Engineer: What surface does this nanobody cover on its target, a helix-turn-helix domain-containing protein from Acetobacterium?
The target sequence is: MYLEERLEAIERKQEEIISQNTVILTLLKQEREPNLTFLSTKDFAEKAAISYAVARRIIKNGVLPEPICLKVAGQDRIHWPKFCEWLAVPGNAKKLEKI
The starting nanobody is: QVQLVESGGGSVQAGGSLRLSCAASGQISSNFNIGWFRQAPGKEREGVAALLISFGVTYYADSVKGRFTVSLDNAKNTVYLQMNSLKPEDTALYYCAATSRFFADVSEPSDYDYWGQGTQVTVSA

The predicted pose of the binder on its target:
Amino acid sequence: MYLEERLEAIERKQEEIISQNTVILTLLKQEREPNLTFLSTKDFAEKAAISYAVARRIIKNGVLPEPICLKVAGQDRIHWPKFCEWLAVPGNAKKLEKI
Amino acid sequence: QVQLVESGGGSVQAGGSLRLSCAASGQISSNFNIGWFRQAPGKEREGVAALLISFGVTYYADSVKGRFTVSLDNAKNTVYLQMNSLKPEDTALYYCAATSRFFADVSEPSDYDYWGQGTQVTVSA
């Protein structure tokens, strides 16, 4: 009887841990991972819902600092997560209006 | 077209916590930015926190970083402001605001199109 009581207590604890881990896993899944890829000018324009011409102007004017905007093998690349964080800084959205 | 109603304000002692809610009458879409603003008597309205839903990022004023957290519950169409470690200087009328402008300045009240009526937060020493 003592061994069976210990086994039952272990099983209850395992159920509690599984339940806690399920809640933790659910909370982690609710925090979406940002897209960490570098975007081409075309993909940046599409994702930002602006024209290609506007996207090119933003890039050419140098408004977006490194490491947000880079050249890789002669092509412009925009780090989308860093761009989003930059946009959340007061005053930065106004820099895009001046183009 | 979008109506915002704040709730959850009240009185607490310094070091306490409150959670403000901002319920929207229309569906808060991925194109919206939601900001929390506050105004103390005799002072200008200031930006406290923002959630840029389209971009998946948040803003916090320096005075509230690490103490305040903004979040969204899509199922309830509600934005929350969790306020921890409250200080007497956090005493103000708190407003929820929304805009569908893609490049709105997060802390500029004139860039927000929809406003709630505000909820009072009072923090006693």
């Amino acid at each position: 009887m003592y061994l069976e009581e210990r086994l039952e207590a272990i099983e209850r604890k395992q159920e509690e841990i599984i339940s806690q881990n399920t809640v933790i896993l659910t909370l982690l899944k609710q925090e979406r991972e940002p897209n960490l890829t570098f975007l081409s000018t075309k993909d940046f324009a599409e994702k930002a819902a602006i024209s290609y011409a506007v996207a090119r102007r933003i890039i050419k004017n140098g408004v977006l600092p490194e490491p947000i905007c880079l050249k890789v093998a002669g092509q412009d690349r925009i780090h989308w997560p860093k761009f989003c964080e930059w946009l959340a800084v007061p005053g930065n959205a106004k820099k895009l209006e001046k183009i | 077209q979008v109506q915002l109603v704040e709730s959850g304000g009240g009185s607490v002692q310094a070091g306490g916590s409150l959670r403000l809610s901002c319920a929207a009458s229309g569906q808060i879409s991925s194109n919206f930015n939601i900001g929390w603003f506050r105004q103390a008597p005799g002072k200008e309205r200031e930006g406290v926190a923002a959630l840029l839903i389209s971009f998946g990022v948040t803003y916090y004023a320096d005075s509230v970083k690490g103490r305040f957290t903004v979040s969204l519950d899509n199922a309830k169409n509600t934005v929350y402001l969790q306020m921890n470690s409250l200080k007497p200087e956090d005493t103000a009328l708190y407003y929820c605001a929304a805009t569908s402008r893609f490049f709105a300045d997060v802390s500029e009240p004139s860039d927000y199109d929809y406003w709630g009526q505000g909820t009072q937060v009072t923090v006693s020493a």

Analyst: A largely nonpolar patch of helices and loops. Numbering sequentially along each chain, the binder's CDR2 lies against target W80, C84, E85, L87, A88 and P90, while CDR3 reaches target A48 to I50, L87, A88, P90, G91 and L96. All structures and outcomes here are computed by a model, so they are plausible but untested.

Engineer: What does V106->M do in the binder's CDR3?

Analyst: Predicted binding is much weaker. The valine rests against target A88 and P90, and with methionine the model cannot place the binder reliably. A long, flexible side chain may not fit there.

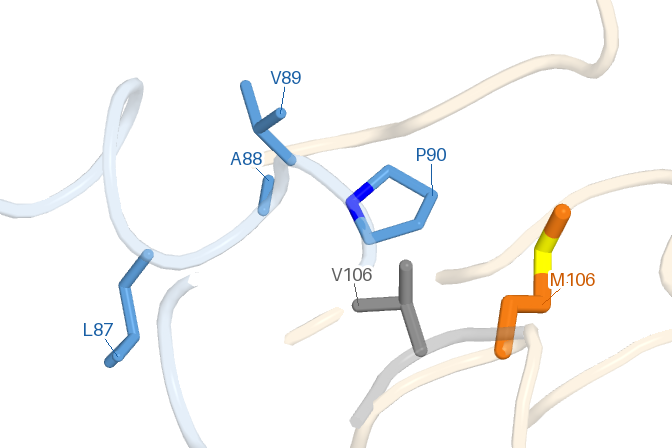
V106->M overlaid on the earlier pose near target A88 and P90, with the old side chain gray, the new one orange and target residues blue. These views use one predicted model apiece and draw its polar contacts as dashes; the description keeps to bonds found in a majority of the models.

Engineer: And V57->H, in CDR2?

Analyst: It ranks lower than the baseline. Valine lies against target C84 and E85, whereas histidine gives no dependable pose. Its larger, polar ring probably sits poorly against that helix.

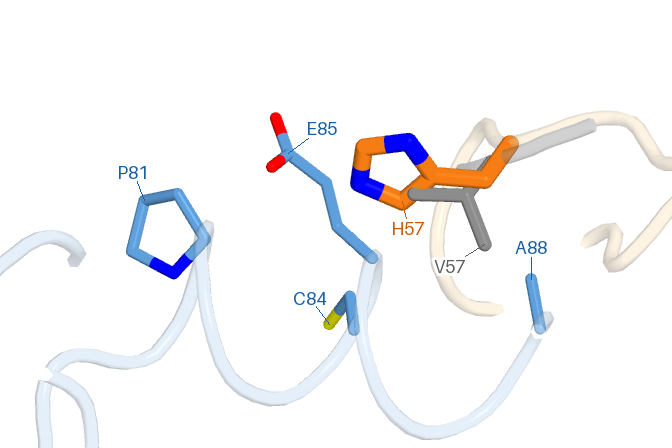
V57->H beside target C84, E85 and A88.

Engineer: How about L52->G with V106->R?

Analyst: That candidate scores far below the baseline, and its placement is uncertain. Glycine removes the CDR2 side chain touching target L87 and A88, while arginine brings charge to the nonpolar spot by A88 and P90. Either could be responsible.

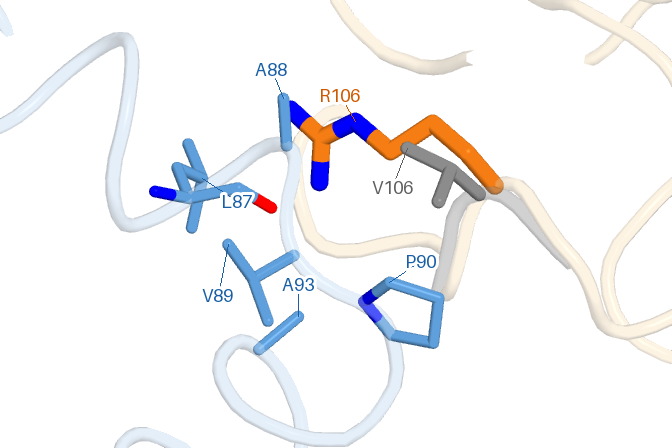
V106->R overlaid on the earlier pose near target A88, P90 and A93.

Engineer: What about V106->W?

Analyst: It is expected to hurt, though less than methionine. No reliable pose replaces valine's fit against target A88 and P90. Tryptophan is the bulkier of the two, so size alone cannot explain the penalty.

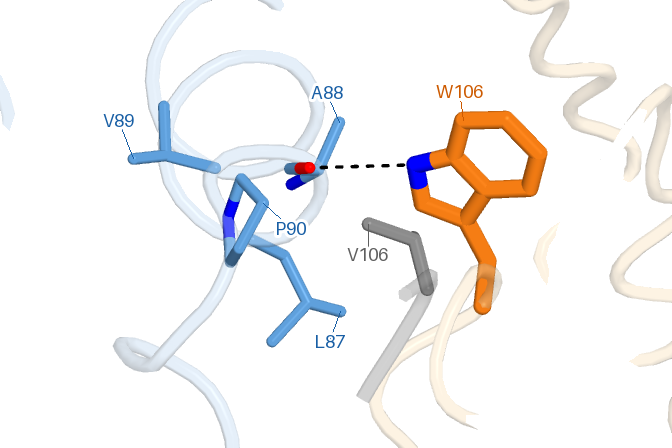
V106->W beside target L87, A88, V89 and P90.

Engineer: Suppose A104->R accompanies V106->R.

Analyst: The pair is predicted to bind far more weakly. Binder A104 only grazes target A93, while V106 meets A88 and P90. With both arginines the binding arrangement is unresolved. Long, charged side chains may suit this patch badly, but their effects cannot be separated.

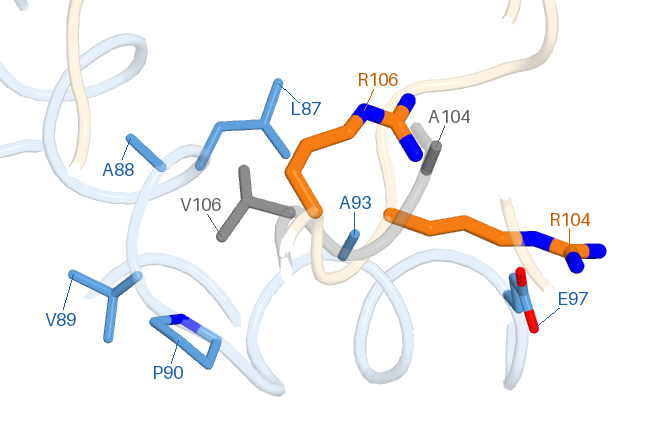
V106->R and A104->R overlaid on the earlier pose near target A88, P90, A93 and E97.

Engineer: What happens with S54->R and E108->D?

Analyst: Predicted binding is stronger, and this becomes the baseline. Neither original residue holds a consistent contact. Now R54 in CDR2 lies against target A49, and D108 in CDR3 forms a salt bridge with target K94. The binder shifts, and its L52 leaves target A88. Either new contact could account for the gain.

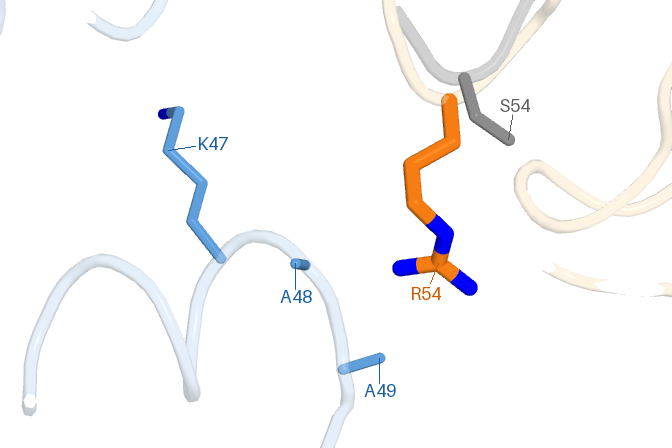
S54->R beside target K47, A48 and A49.

Engineer: From there, S30->P with L52->I?

Analyst: This ranks far lower. Position 30, in CDR1, stays clear of the target either way. Isoleucine at 52 touches target A88 instead of L87, and binder V57 loses A88. Branching nearer the backbone may spoil the packing, though proline could also distort CDR1.

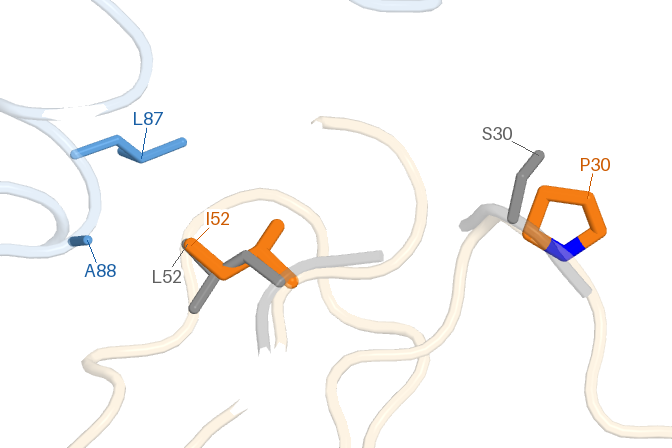
L52->I and S30->P, with target L87 and A88.

Engineer: And F103->E with S107->Y, both in CDR3?

Analyst: Together they are expected to hurt badly. Binder F103 nestles among target I50, I58 and L96, and S107 touches P90. The candidate has no trustworthy pose. Burying a carboxylate among those greasy residues would be costly, but tyrosine's bulk may contribute too.

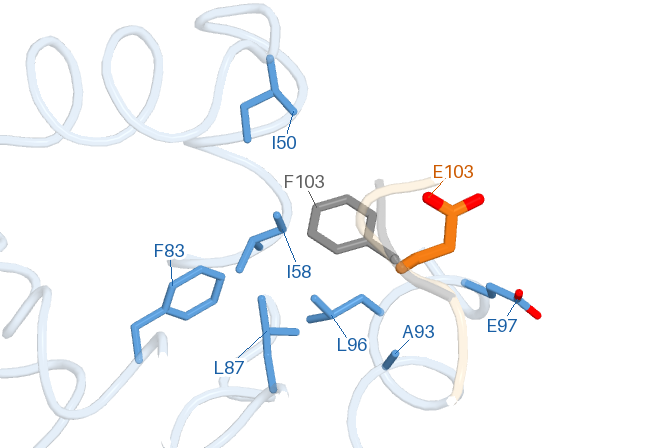
F103->E overlaid on the earlier pose near target I50, I58 and L96.

Engineer: How do D105->N and V106->I fare?

Analyst: They score far below the baseline. Binder D105 touches target P90 and K94 and hydrogen bonds to the backbone of G91, while V106 covers A88 and P90. The model cannot settle on a pose for the pair. Losing the charge might weaken that hydrogen bond, but isoleucine is also a suspect.

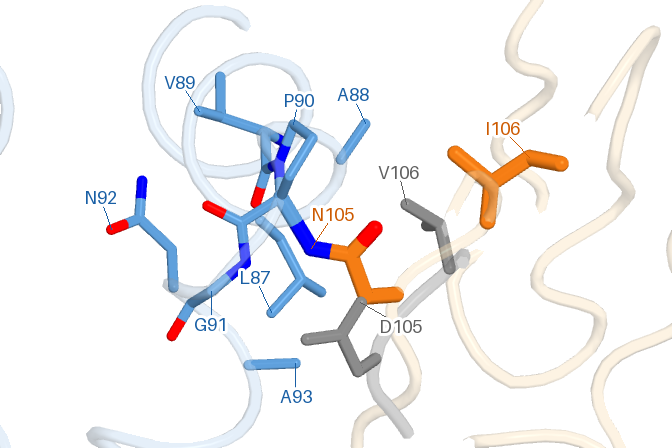
D105->N and V106->I beside target A88, P90 and G91.

Engineer: Then V106->I alone?

Analyst: Predicted binding is again much weaker, with no dependable placement. Isoleucine is therefore enough for a large loss, leaving D105->N unjudged. Even one added carbon seems to upset valine's close fit against target A88 and P90.

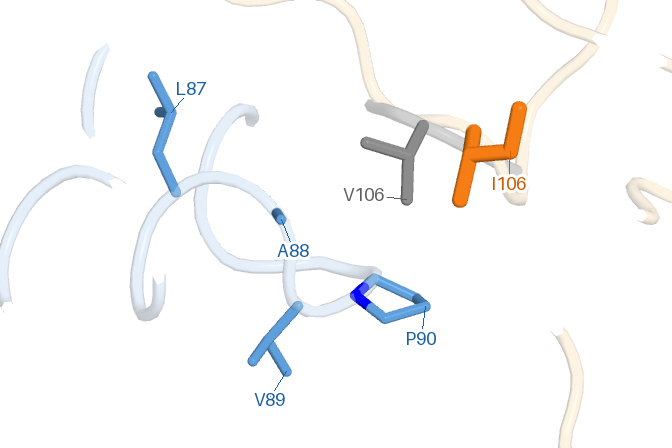
V106->I beside target L87, A88, V89 and P90.

Engineer: What does S29->D do in CDR1?

Analyst: It scores above the baseline and is carried forward. Neither serine nor aspartate keeps in touch with the target, so contacts do not explain it. Loop shape or long-range electrostatics might.

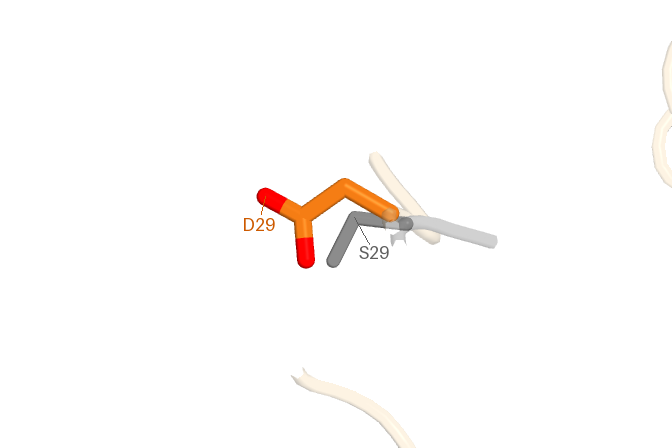
S29->D, with no target residue near enough to draw.

Engineer: How about F102->I with V106->W?

Analyst: This candidate is predicted to bind much more weakly. In CDR3, position 102 trades target A48 and I50 for A49. Tryptophan touches target A88 and hydrogen bonds to its backbone, but loses P90. In the shifted pose, binder Y59 gains A88 and a hydrogen bond to the C84 backbone, and binder R101 forms a salt bridge with E97. However, binder L52 leaves L87, and binder F55 leaves F83 and C84. The polar gains apparently cannot repay the lost nonpolar packing.

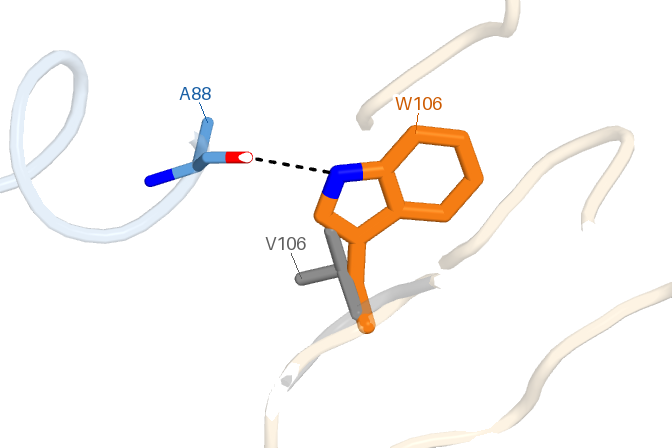
V106->W near target A88, with the old binder overlaid on the new pose.

Engineer: And F102->E with V106->W?

Analyst: It also ranks far lower. Glutamate loses target A48 and only brushes I50. Binder W106 and Y59 make the same backbone hydrogen bonds, while binder L52, F55 and V57 lose target L87, C84 and E85 respectively. The shared tryptophan may be prying CDR2 out of place, so the effect of position 102 remains unclear.

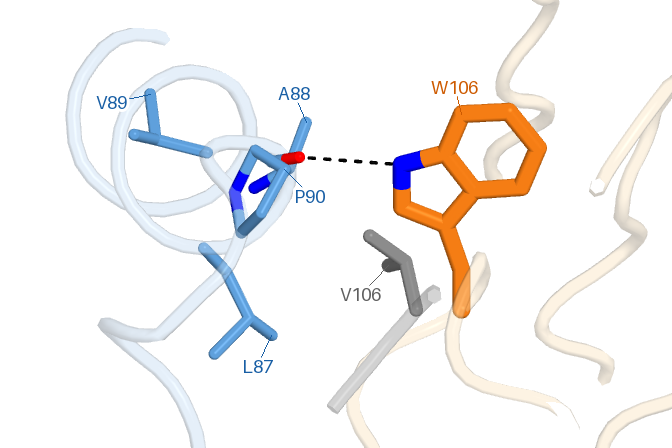
V106->W beside target L87, A88, V89 and P90.

Engineer: What if R54->S restores the original serine?

Analyst: That is expected to hurt greatly. Arginine lies along target A48 and A49, and serine holds neither. Binder F55 also loses target A48 and F83, and binder D111 comes near the like-charged target E97. This isolates arginine's contribution: its long side chain probably supplies packing and steadies F55.

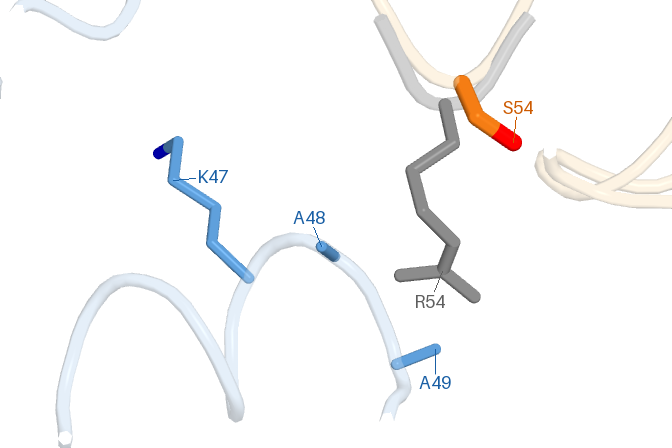
R54->S beside target K47, A48 and A49.

Engineer: And Y59->F with F102->M?

Analyst: Predicted binding is about unchanged, so the baseline stays. Phenylalanine at 59, in CDR2, still rests on target P90, suggesting the hydroxyl is dispensable. Methionine keeps target I50 and swaps A48 for A49, while binder D111 again approaches target E97. Both replacements preserve nonpolar contact, though opposing effects could cancel.

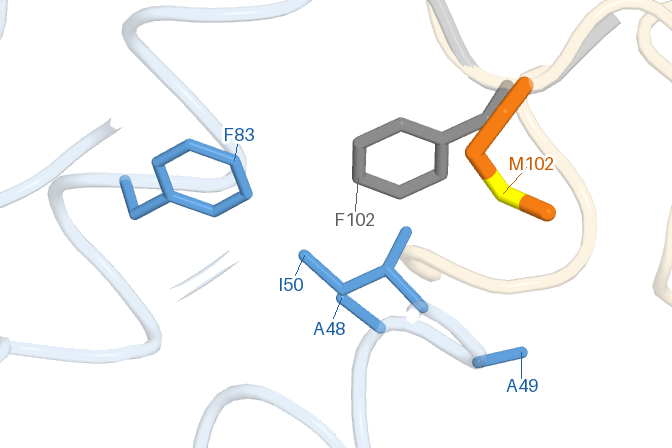
F102->M beside target A48, A49, I50 and F83.

Engineer: What about R101->S with D108->N, in CDR3?

Analyst: This ranks higher and becomes the baseline. Position 101 has no lasting contact before or after, and asparagine gives up the salt bridge to target K94. Meanwhile binder F102 gains target I58 and L96, as binder F103 leaves I58. The loop may settle better into the hydrophobic patch, but neither replacement can be credited alone.

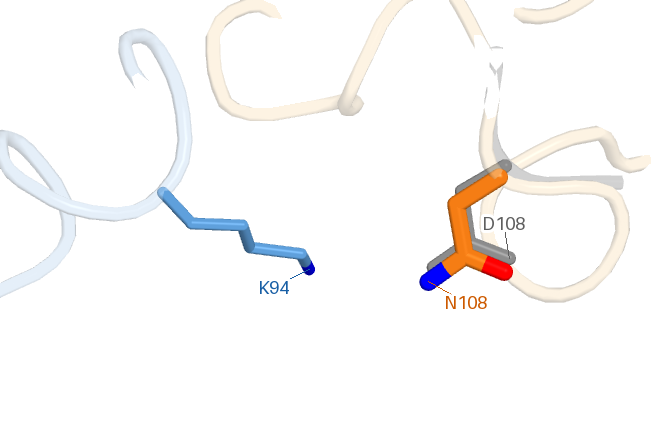
D108->N beside target K94.

Engineer: Which design comes out best overall?

Analyst: That last candidate, which ranks far higher than the start and has a confidently modelled interface. It carries S29->D, S54->R, R101->S and E108->N, the last by way of aspartate.
Its sequence is: QVQLVESGGGSVQAGGSLRLSCAASGQIDSNFNIGWFRQAPGKEREGVAALLIRFGVTYYADSVKGRFTVSLDNAKNTVYLQMNSLKPEDTALYYCAATSSFFADVSNPSDYDYWGQGTQVTVSA

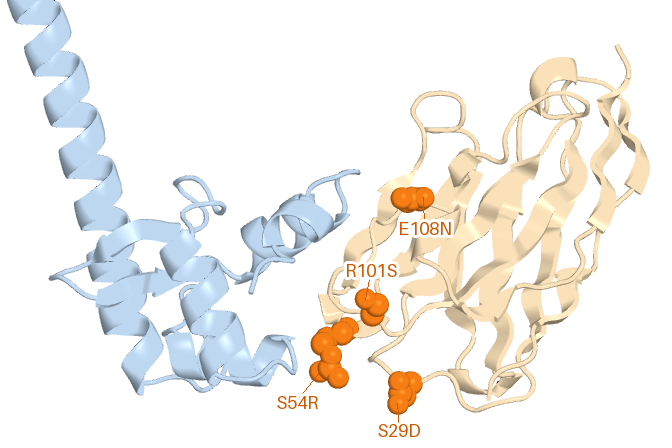
The final complex, with the target pale blue, the binder pale orange and side chains that differ from the start as orange spheres.

Engineer: So what does this target want from a binder?

Analyst: The predictions favor closely fitted nonpolar packing. In CDR2, that means L52 on target L87 and A88, a compact V57 on C84, E85 and A88, and an aromatic F55 against A48, W80, F83, C84 and L87. Binder R54 adds reach along target A48 and A49, and position 59 appears to accept either tyrosine or phenylalanine against P90.

In CDR3, they favor large hydrophobic side chains at 102 and 103, around target I50, I58, F83 and L96. Binder D105 bonds to the target's G91 backbone, S107 touches P90, and V106 fits against A88 and P90. Target K94 pairs with binder D111 in the final model, so a charge at 108 seems optional. Away from the interface, aspartate is favored at binder position 29.

The predictions argue against enlarging V106, putting histidine at 57 or returning R54 to serine. Less certainly, since these replacements come in pairs, they discourage altering L52, placing acids at 102 or 103, and trading nonpolar packing for extra hydrogen bonds.